Varying an antibody against a Bacillus group-specific protein

The target is a Bacillus protein annotated as a group-specific protein, or possibly one domain of it. Its site is mostly helical and brings together two parts of the chain: a central stretch interrupted by a short loop, and the C-terminal helix with its tip. Hydrophobic side chains lie among charged ones in both parts.

Target sequence: MKENEKNVADKILEQLERRIDLIATKFMNGKSDRLESQKELEGIEGICRDILNTLYPIAEEKTKSINELFMKTSELLRV

Starting antibody Fv: VH: QVQLQQSGPRLVRPSQTLSLTCAISGDSISNTGNSWSWIRQSPSRGLEWLGRTLLYKKWFNDYAVSVKSRITVNPDTSRNQFTLQLNSVTPEDTALYYCARFVLKIDDSLRDYWGQGTLVTVSS VL: QSALTQPASVSGSPGQSITISCTGTSSDVGGFNSVTWYQQHPDKAPKVLLYYVSNRASGVSSRFSGSKSGNTASLTISGLQAEDQADYHCSSPDISIPNVFGGGTKLTVL

The two are predicted to dock like this:
């Protein structure tokens, strides 16, 4: 794997990270309720898992960080 | 292992503030995404979730609607503990109070940790 | 935020199967796939038994199973044993708060 491929992977992962962060931020600022925020998070769960699994060999640390963000956003909305 | 140790008075007079402390060992209250909760139990109402604090970029609090106007849950990072304050108590606030930690681990397993419980009586 | 509805008591004989129901609304049980069941023995704190409707907590026997249909979740205990005698509580996230409990069910093993 070349450094250019890692740079592209990092940019893709940054967009995924922004999407997850937006769900959490809207909820925390009262711009989305708990049920709607949960539906948004569920709606991206499949694609998020696919992206993280695909890019894990290329960008291990960033994929782990984003998976952790997903889990923490899930806990913010439920138990 | 993680342990939660509760402390605070067991008798509180009506109209006063109920204050309880939950001290944490084996983990840091500042670990992001950990939910630090207060739950109470009475014969008439069963279990009631009261509120929580957690760190997600900043400290975030959720409170049950029934107590929202009277409750505060505060983290104390320097003492690695969190507190419950419930203002203007009545005999209806008499209950067994628990602190609890809920965390979903990366392997998708849920872990729960509970304090030993504090029976608080609100009476003259 | 109304408590979730559970039967006040259920009983069964050793070896039988029993089911405890937990009914809410579309704003809690129906809207979230996050029903949690707790077991509570006398003078002890509750302990998570099942989470996300049907996932067993570590060390929980496969005799315990969970399901959900619409606004109702169910806990089923098969092969009932004396040690299963306890209080059982359900909970779900709700649109307004992260955790709403049911009223609790006392299980008696005859």
């Amino acid at each position: 794997m070349k450094e250019n491929e890692k740079n592209v992977a990092d940019k893709i992962l940054e967009q995924l990270e922004r999407r997850i962060d937006l769900i959490a931020t809207k909820f925390m600022n009262g711009k989305s309720d708990r049920l709607e925020s949960q539906k948004e998070l569920e709606g991206i769960e499949g694609i998020c898992r696919d992206i993280l699994n695909t890019l894990y060999p290329i960008a291990e640390e960033k994929t782990k960080s984003i998976n952790e963000l997903f889990m923490k956003t899930s806990e913010l909305l439920r138990v | 292992q993680v342990q939660l140790q509760q402390s605070g008075p067991r008798l509180v007079r009506p109209s006063q503030t109920l204050s309880l402390t939950c001290a944490i060992s084996g983990d840091s209250i500042s670990n992001t995404g950990n939910s630090w909760s207060w739950i109470r139990q009475s014969p008439s109402r069963g279990l009631e979730w009261l509120g929580r604090t957690l760190l997600y970029k900043k400290w975030f609090n959720d409170y049950a609607v029934s107590v929202k106007s009277r409750i505060t849950v505060n983290p104390d990072t320097s003492r690695n503990q969190f507190t419950l304050q419930l203002n203007s108590v009545t005999p209806e606030d008499t209950a067994l109070y628990y602190c609890a930690r809920f965390v979903l681990k990366i392997d998708d397993s849920l872990r729960d940790y509970w304090g030993q419980g504090t029976l608080v009586t609100v009476s003259s | 935020q109304s408590a979730l509805t559970q039967p006040a008591s259920v009983s069964g004989s050793p070896g039988q199967s029993i089911t405890i129901s937990c009914t809410g609304t579309s704003s809690d049980v129906g809207g979230f796939n996050s029903v949690t069941w707790y077991q509570q023995h006398p003078d002890k704190a509750p302990k998570v038994l099942l989470y996300y409707v049907s996932n067993r907590a570590s060390g929980v026997s496969s005799r315990f199973s969970g399901s959900k249909s619409g606004n109702t979740a169910s806990l089923t205990i098969s092969g009932l044993q004396a040690e299963d005698q306890a209080d059982y509580h359900c909970s779900s996230p709700d649109i307004s708060i992260p955790n709403v409990f049911g009223g609790g069910t006392k299980l008696t093993v005859l």

All structures and binding outcomes here come from a model's predictions, and none is measured. Residues are numbered sequentially along each chain, not by an antibody numbering scheme.

At the start, heavy-chain CDR-H2 covers target Ala24, Phe27, Met28 and Leu76, while the light-chain loops meet target Asp33, Arg34, Leu35 and Arg78. Each round applies one or two swaps to the running best, initially this design, and is judged against it.

Round 1 tries light-chain Ile95Val + Ile97Glu, and predicted affinity stays about level. The shorter Val95 keeps contact with target Leu35 but no longer reaches Asp33. Light-chain Glu97 could in principle pair with target Arg34, yet only grazes it, as the isoleucine does. Neither swap is kept.

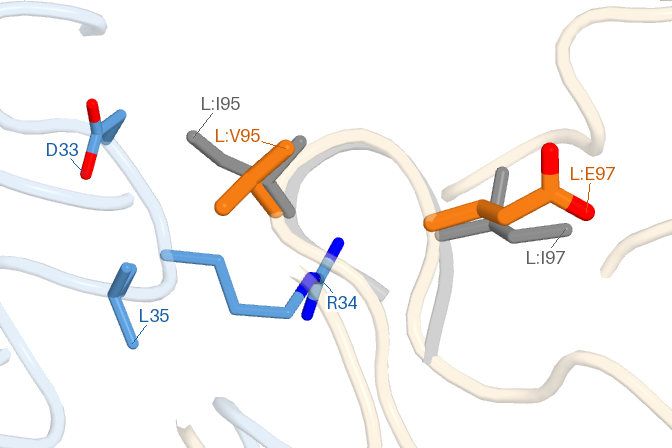
Light-chain Ile95Val + Ile97Glu, with old side chains in gray, new ones in orange, and target Asp33, Arg34 and Leu35 in blue. Here and below, any dashes link polar atoms that lie close in one sampled model; the text counts only contacts that most of the models share.

In round 2, light-chain Ser34Asp + Tyr52Thr gives a poorer predicted binder. Beforehand, Tyr52 rests against target Arg78 and light-chain Ser34 brushes it. Afterward the model cannot place the antibody reliably, so the new contacts are unknown. Losing the ring beside the arginine is one plausible cost.

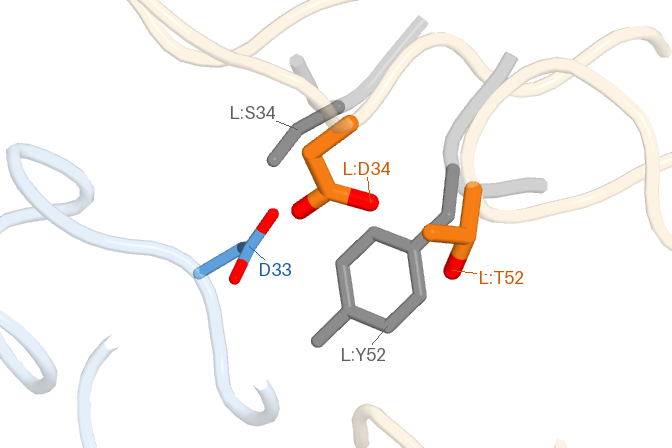
Light-chain Ser34Asp + Tyr52Thr with target Asp33, the old binder overlaid on the new pose.

Round 3 makes the single swap heavy-chain Thr32Trp, and predicted affinity increases. The threonine in CDR-H1 hardly reaches target Lys72, whereas tryptophan lies across target Glu68, Leu69 and Lys72. Its broad ring probably helps by covering the leucine and the nonpolar stems of the charged side chains. This variant becomes the running best.

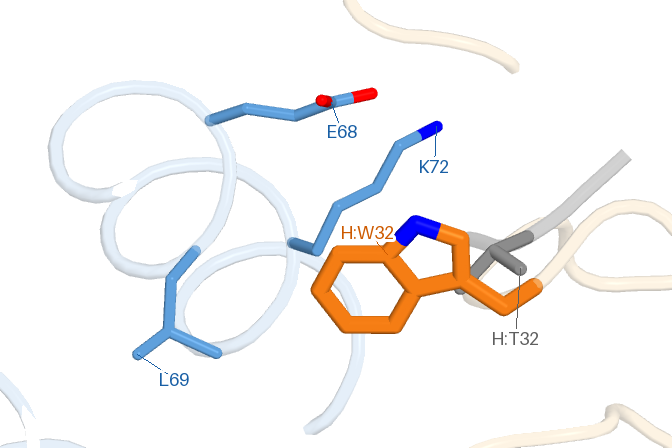
Heavy-chain Thr32Trp with target Glu68, Leu69 and Lys72.

Heavy-chain Ser35Val + light-chain Pro98Phe, in round 4, scores about the same and is not carried forward. The serine skims target Val79, and the proline sits against target Arg34, Arg78 and Val79. Neither replacement holds a steady contact. The pose shifts, however, and new interactions, including a salt bridge from heavy-chain Lys57 to target Glu17, may offset the losses.

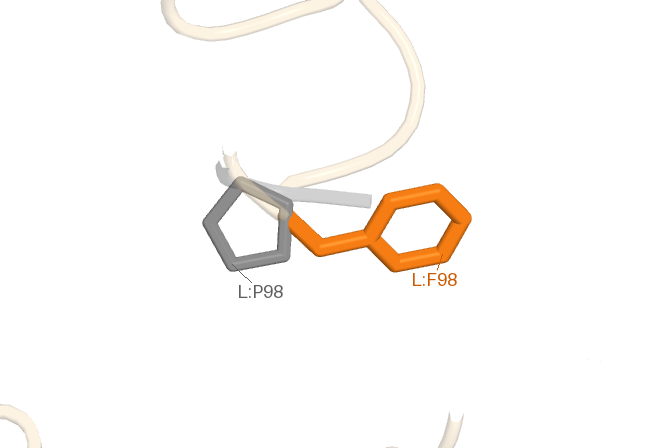
Light-chain Pro98Phe, the old binder overlaid on the new pose, with no target residue near enough to draw.

With heavy-chain Asn34Tyr + light-chain Ile97Tyr in round 5, predicted affinity decreases sharply. In the running best, Asn34 hydrogen-bonds to target Lys72, and light-chain Ile97 makes a backbone hydrogen bond with target Arg34. The variant has no dependable pose. The rings may be too bulky here, though either swap could be responsible.

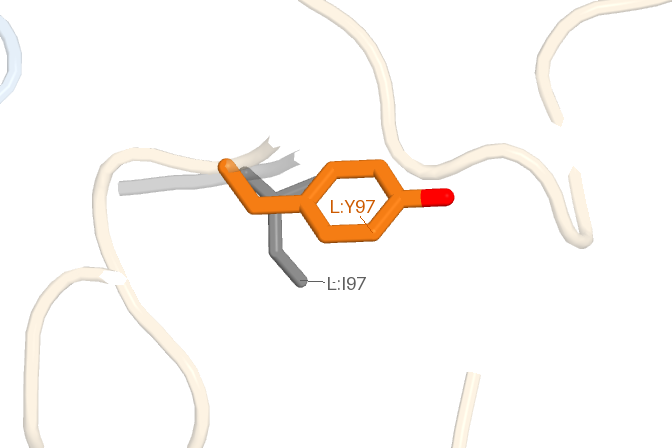
Light-chain Ile97Tyr, the old binder overlaid on the new pose, with no target residue in drawing range.

Round 6 pairs heavy-chain Leu104His + light-chain Phe32Trp, and the result is far less likely to bind, by the model. The leucine contacts target Met71 and Glu75, and the phenylalanine covers target Arg34, Leu35 and Gln38. A more polar residue at the first site or a larger ring at the second could spoil the fit, but the new structure is too uncertain to tell.

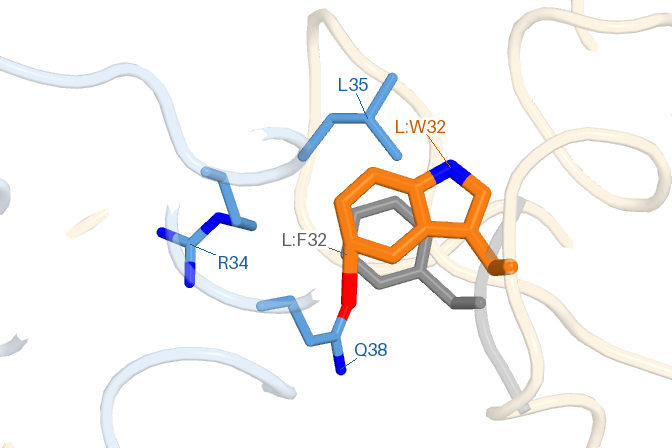
Light-chain Phe32Trp with target Arg34, Leu35 and Gln38.

Heavy-chain Trp32Tyr + light-chain Ile95Tyr scores far below the running best in round 7. One swap shrinks the ring lying over target Glu68, Leu69 and Lys72, while the other puts a bulky ring where isoleucine meets target Asp33 and Leu35. No trustworthy pose emerges to separate their effects.

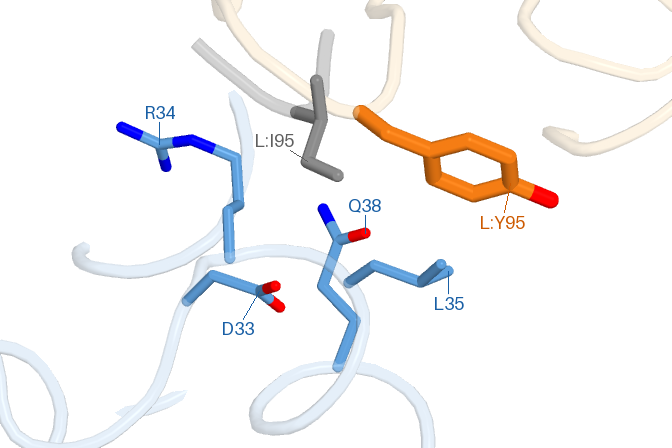
Light-chain Ile95Tyr with target Asp33, Arg34, Leu35 and Gln38.

Round 8, heavy-chain Ser35Tyr + light-chain Tyr52Thr, is computed to be strongly unfavorable, and the pose is again uncertain. Tyrosine may crowd the space beside target Val79 that serine occupies. The light-chain swap removes a ring that leans on target Arg78 and hydrogen-bonds to it and to Ser74. Both variants carrying light-chain Thr52 fare poorly, although neither tests it alone.

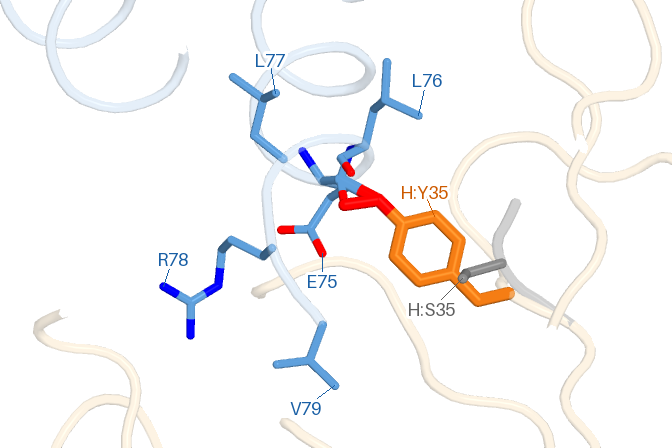
Heavy-chain Ser35Tyr with target residues Glu75 through Val79.

In round 9, heavy-chain Ser35Ala + Tyr56Arg yields a much poorer predicted binder. The serine has only a glancing contact, but the tyrosine nestles among target Ala24, Met28, Lys72, Thr73 and Leu76, hydrogen-bonding to Thr73. Putting a positive charge into this largely hydrophobic patch, beside a lysine, seems the likelier problem, though there is no reliable pose to confirm it.

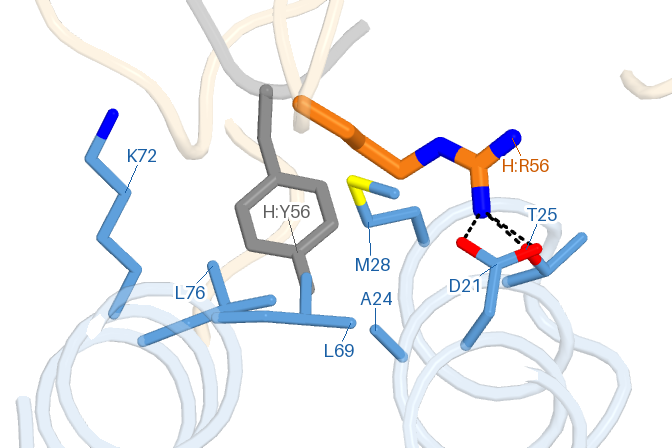
Heavy-chain Tyr56Arg with target residues including Ala24, Met28, Lys72 and Leu76.

Round 10 brings light-chain Ile95Arg + Ile97Ser, which scores above the running best and replaces it. Arg95 preserves the contacts with target Asp33 and Leu35, adding a salt bridge to Asp33 and a hydrogen bond between its backbone and that of target Arg34. Arginine suits such a spot because it has a nonpolar stem and a charged tip. Light-chain Ser97 retains the isoleucine's backbone bond to the target.

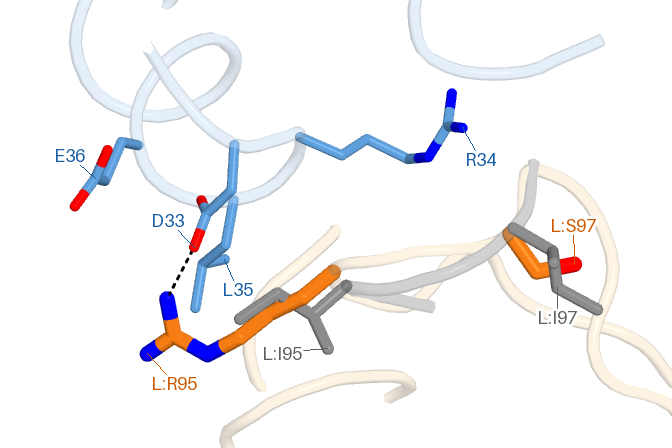
Light-chain Ile95Arg + Ile97Ser with target Asp33, Arg34, Leu35 and Glu36.

With heavy-chain Trp32Thr + Ser35Val in round 11, predicted affinity increases, and both swaps are carried forward. The tryptophan by now contacts only target Lys72, so returning to threonine may cost little. Valine trades the serine's hydrogen bond to the backbone of target Val79 for hydrophobic contact with that residue. Heavy-chain Ile106 and light-chain Tyr52 also engage target Glu75. The same valine finds no steady contact in round 4, which suggests that its value depends on its neighbors and the pose.

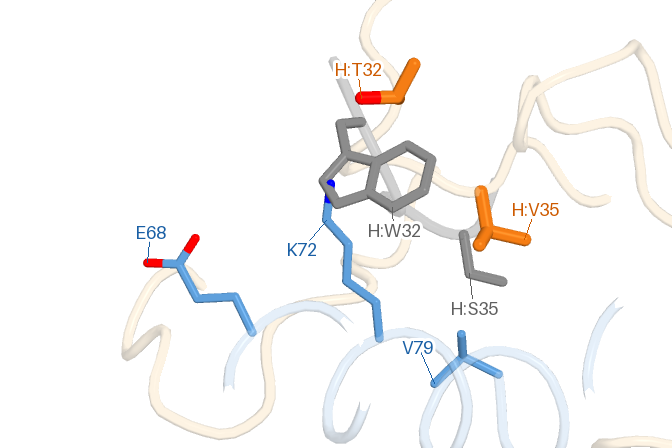
Heavy-chain Trp32Thr + Ser35Val with target Glu68, Lys72 and Val79.

Round 12 tests light-chain Arg95Leu alone, and predicted affinity decreases steeply. Leucine still touches target Leu35 but gives up the salt bridge to Asp33 and the backbone bond with Arg34. Farther away, heavy-chain Tyr56 loses its hold on target Thr73 and Leu76. This isolated swap shows that the arginine matters to the prediction, probably because hydrophobic contact cannot replace its charge pairing.

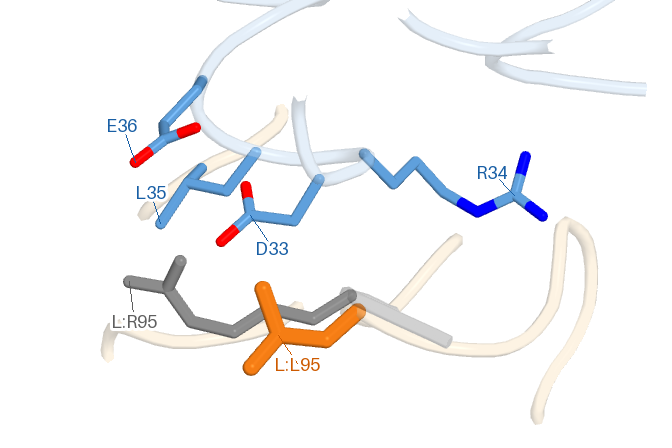
Light-chain Arg95Leu with target Asp33, Arg34, Leu35 and Glu36.

Light-chain Phe32Tyr + Ser34Ala, in round 13, is much less likely to bind, by the model. Tyrosine covers target Arg34, Leu35 and Gln38 as phenylalanine does, and alanine still meets target Arg78. Yet both positions lose hydrogen bonds to that arginine, and light-chain Arg95 and Ser96 lose backbone bonds to target Arg34. Even conservative swaps can apparently unsettle a polar network.

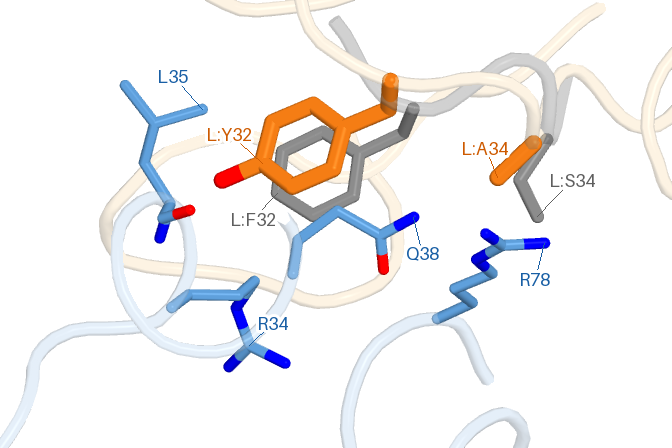
Light-chain Phe32Tyr + Ser34Ala with target Arg34, Leu35, Gln38 and Arg78.

In round 14, heavy-chain Ile106Leu leaves predicted affinity essentially unchanged. Either isomer lies against target Met71 and Glu75, so this CDR-H3 position seems indifferent to where the side chain branches. The running best keeps isoleucine.

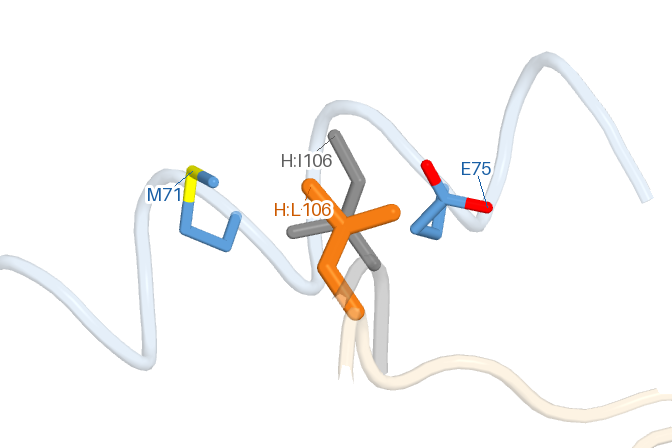
Heavy-chain Ile106Leu with target Met71 and Glu75.

Round 15 combines heavy-chain Tyr56Trp + Ile106Arg, which is computed to be favorable and becomes the running best. Tryptophan replaces the hydrogen bond to target Thr73 with close packing and keeps contact with target Ala24, Met28, Lys72 and Leu76. Heavy-chain Leu104 now reaches that leucine too. The new arginine stays against target Met71 but loses Glu75, forming no salt bridge. Fuller coverage by the larger ring is a reasonable explanation, but the swaps are not separated.

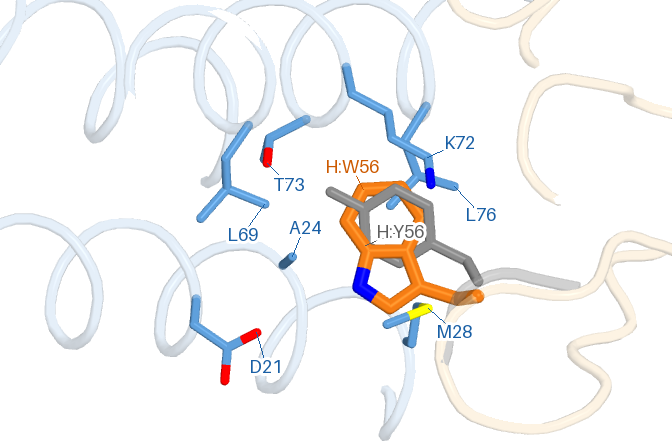
Heavy-chain Tyr56Trp with target residues including Ala24, Met28, Lys72, Thr73 and Leu76.

Heavy-chain Trp56Tyr + light-chain Asp94Thr scores below the running best in round 16. Tyrosine regains the hydrogen bond to target Thr73 but covers less of the helix, and heavy-chain Leu54 and Phe60 lose touch with target Leu76. Light-chain position 94 only skims target Arg34 with either residue. This supports a preference for tryptophan, although the second swap may contribute.

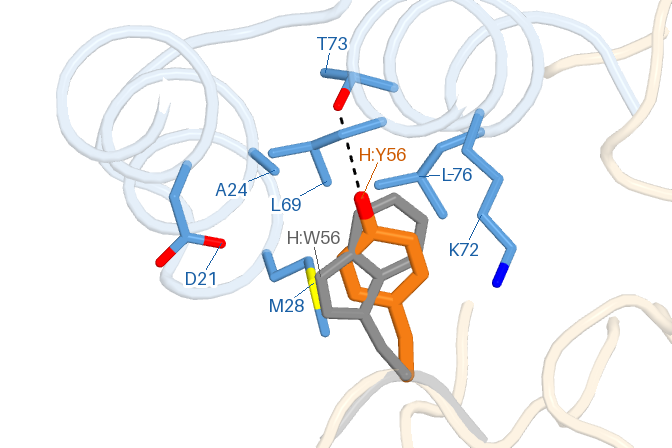
Heavy-chain Trp56Tyr with target residues including Ala24, Met28, Thr73 and Leu76.

Round 17 tries light-chain Pro93Val + Pro98Arg, a far poorer predicted binder. Both prolines contact target Arg78, and the second also meets target Arg34 and Val79. The model cannot settle on a pose for the variant. Removing the prolines may loosen CDR-L3, and the added positive charge may repel the target's arginines.

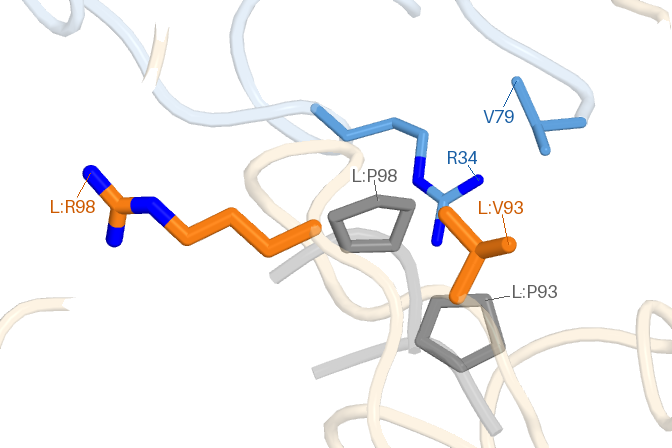
Light-chain Pro93Val + Pro98Arg with target Arg34 and Val79, the old binder overlaid on the new pose.

The overall best is the design from round 15, a far better predicted binder than the start. It carries heavy-chain Ser35Val + Tyr56Trp + Ile106Arg and light-chain Ile95Arg + Ile97Ser.

Final sequence: VH: QVQLQQSGPRLVRPSQTLSLTCAISGDSISNTGNVWSWIRQSPSRGLEWLGRTLLWKKWFNDYAVSVKSRITVNPDTSRNQFTLQLNSVTPEDTALYYCARFVLKRDDSLRDYWGQGTLVTVSS VL: QSALTQPASVSGSPGQSITISCTGTSSDVGGFNSVTWYQQHPDKAPKVLLYYVSNRASGVSSRFSGSKSGNTASLTISGLQAEDQADYHCSSPDRSSPNVFGGGTKLTVL

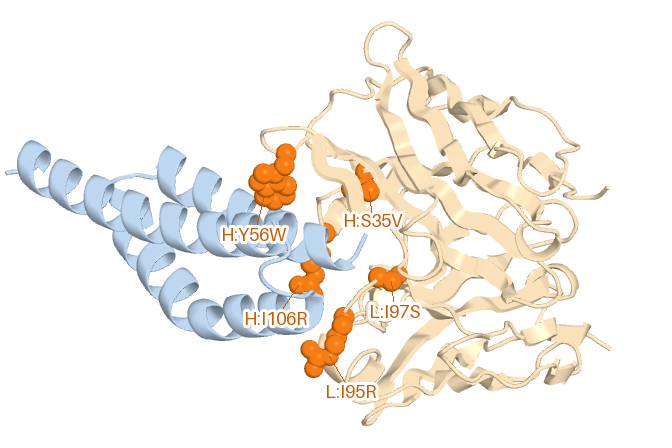
The final complex, with the target in pale blue, the binder in pale orange and side chains that differ from the start as orange spheres.

For this target, the predictions favor a heavy chain that supplies hydrophobic cover. A large aromatic at heavy-chain position 56, apparently best as tryptophan, fills the patch around target Ala24, Met28 and Leu76, supported by heavy-chain Leu54, Phe60 and Leu104. A compact valine at heavy-chain position 35 suits target Val79 in the final pose. Heavy-chain Lys57 and Asp62 add salt bridges to target Asp21 and Arg34, respectively, while heavy-chain positions 32 and 106 accept more than one kind of side chain.

From the light chain, the predictions favor charge pairing and hydrogen bonds. The clearest preference is arginine at position 95, facing target Asp33. Light-chain Phe32, Ser34, Tyr52, Pro93 and Pro98 surround target Arg34 and Arg78 and appear best retained. The changes to avoid, inferred mostly from paired swaps, are a positive charge at heavy-chain position 56 or light-chain position 98, tyrosines at heavy-chain 34 and 35 or light-chain 95 and 97, and swaps that strip the hydrogen bonds to target Arg78.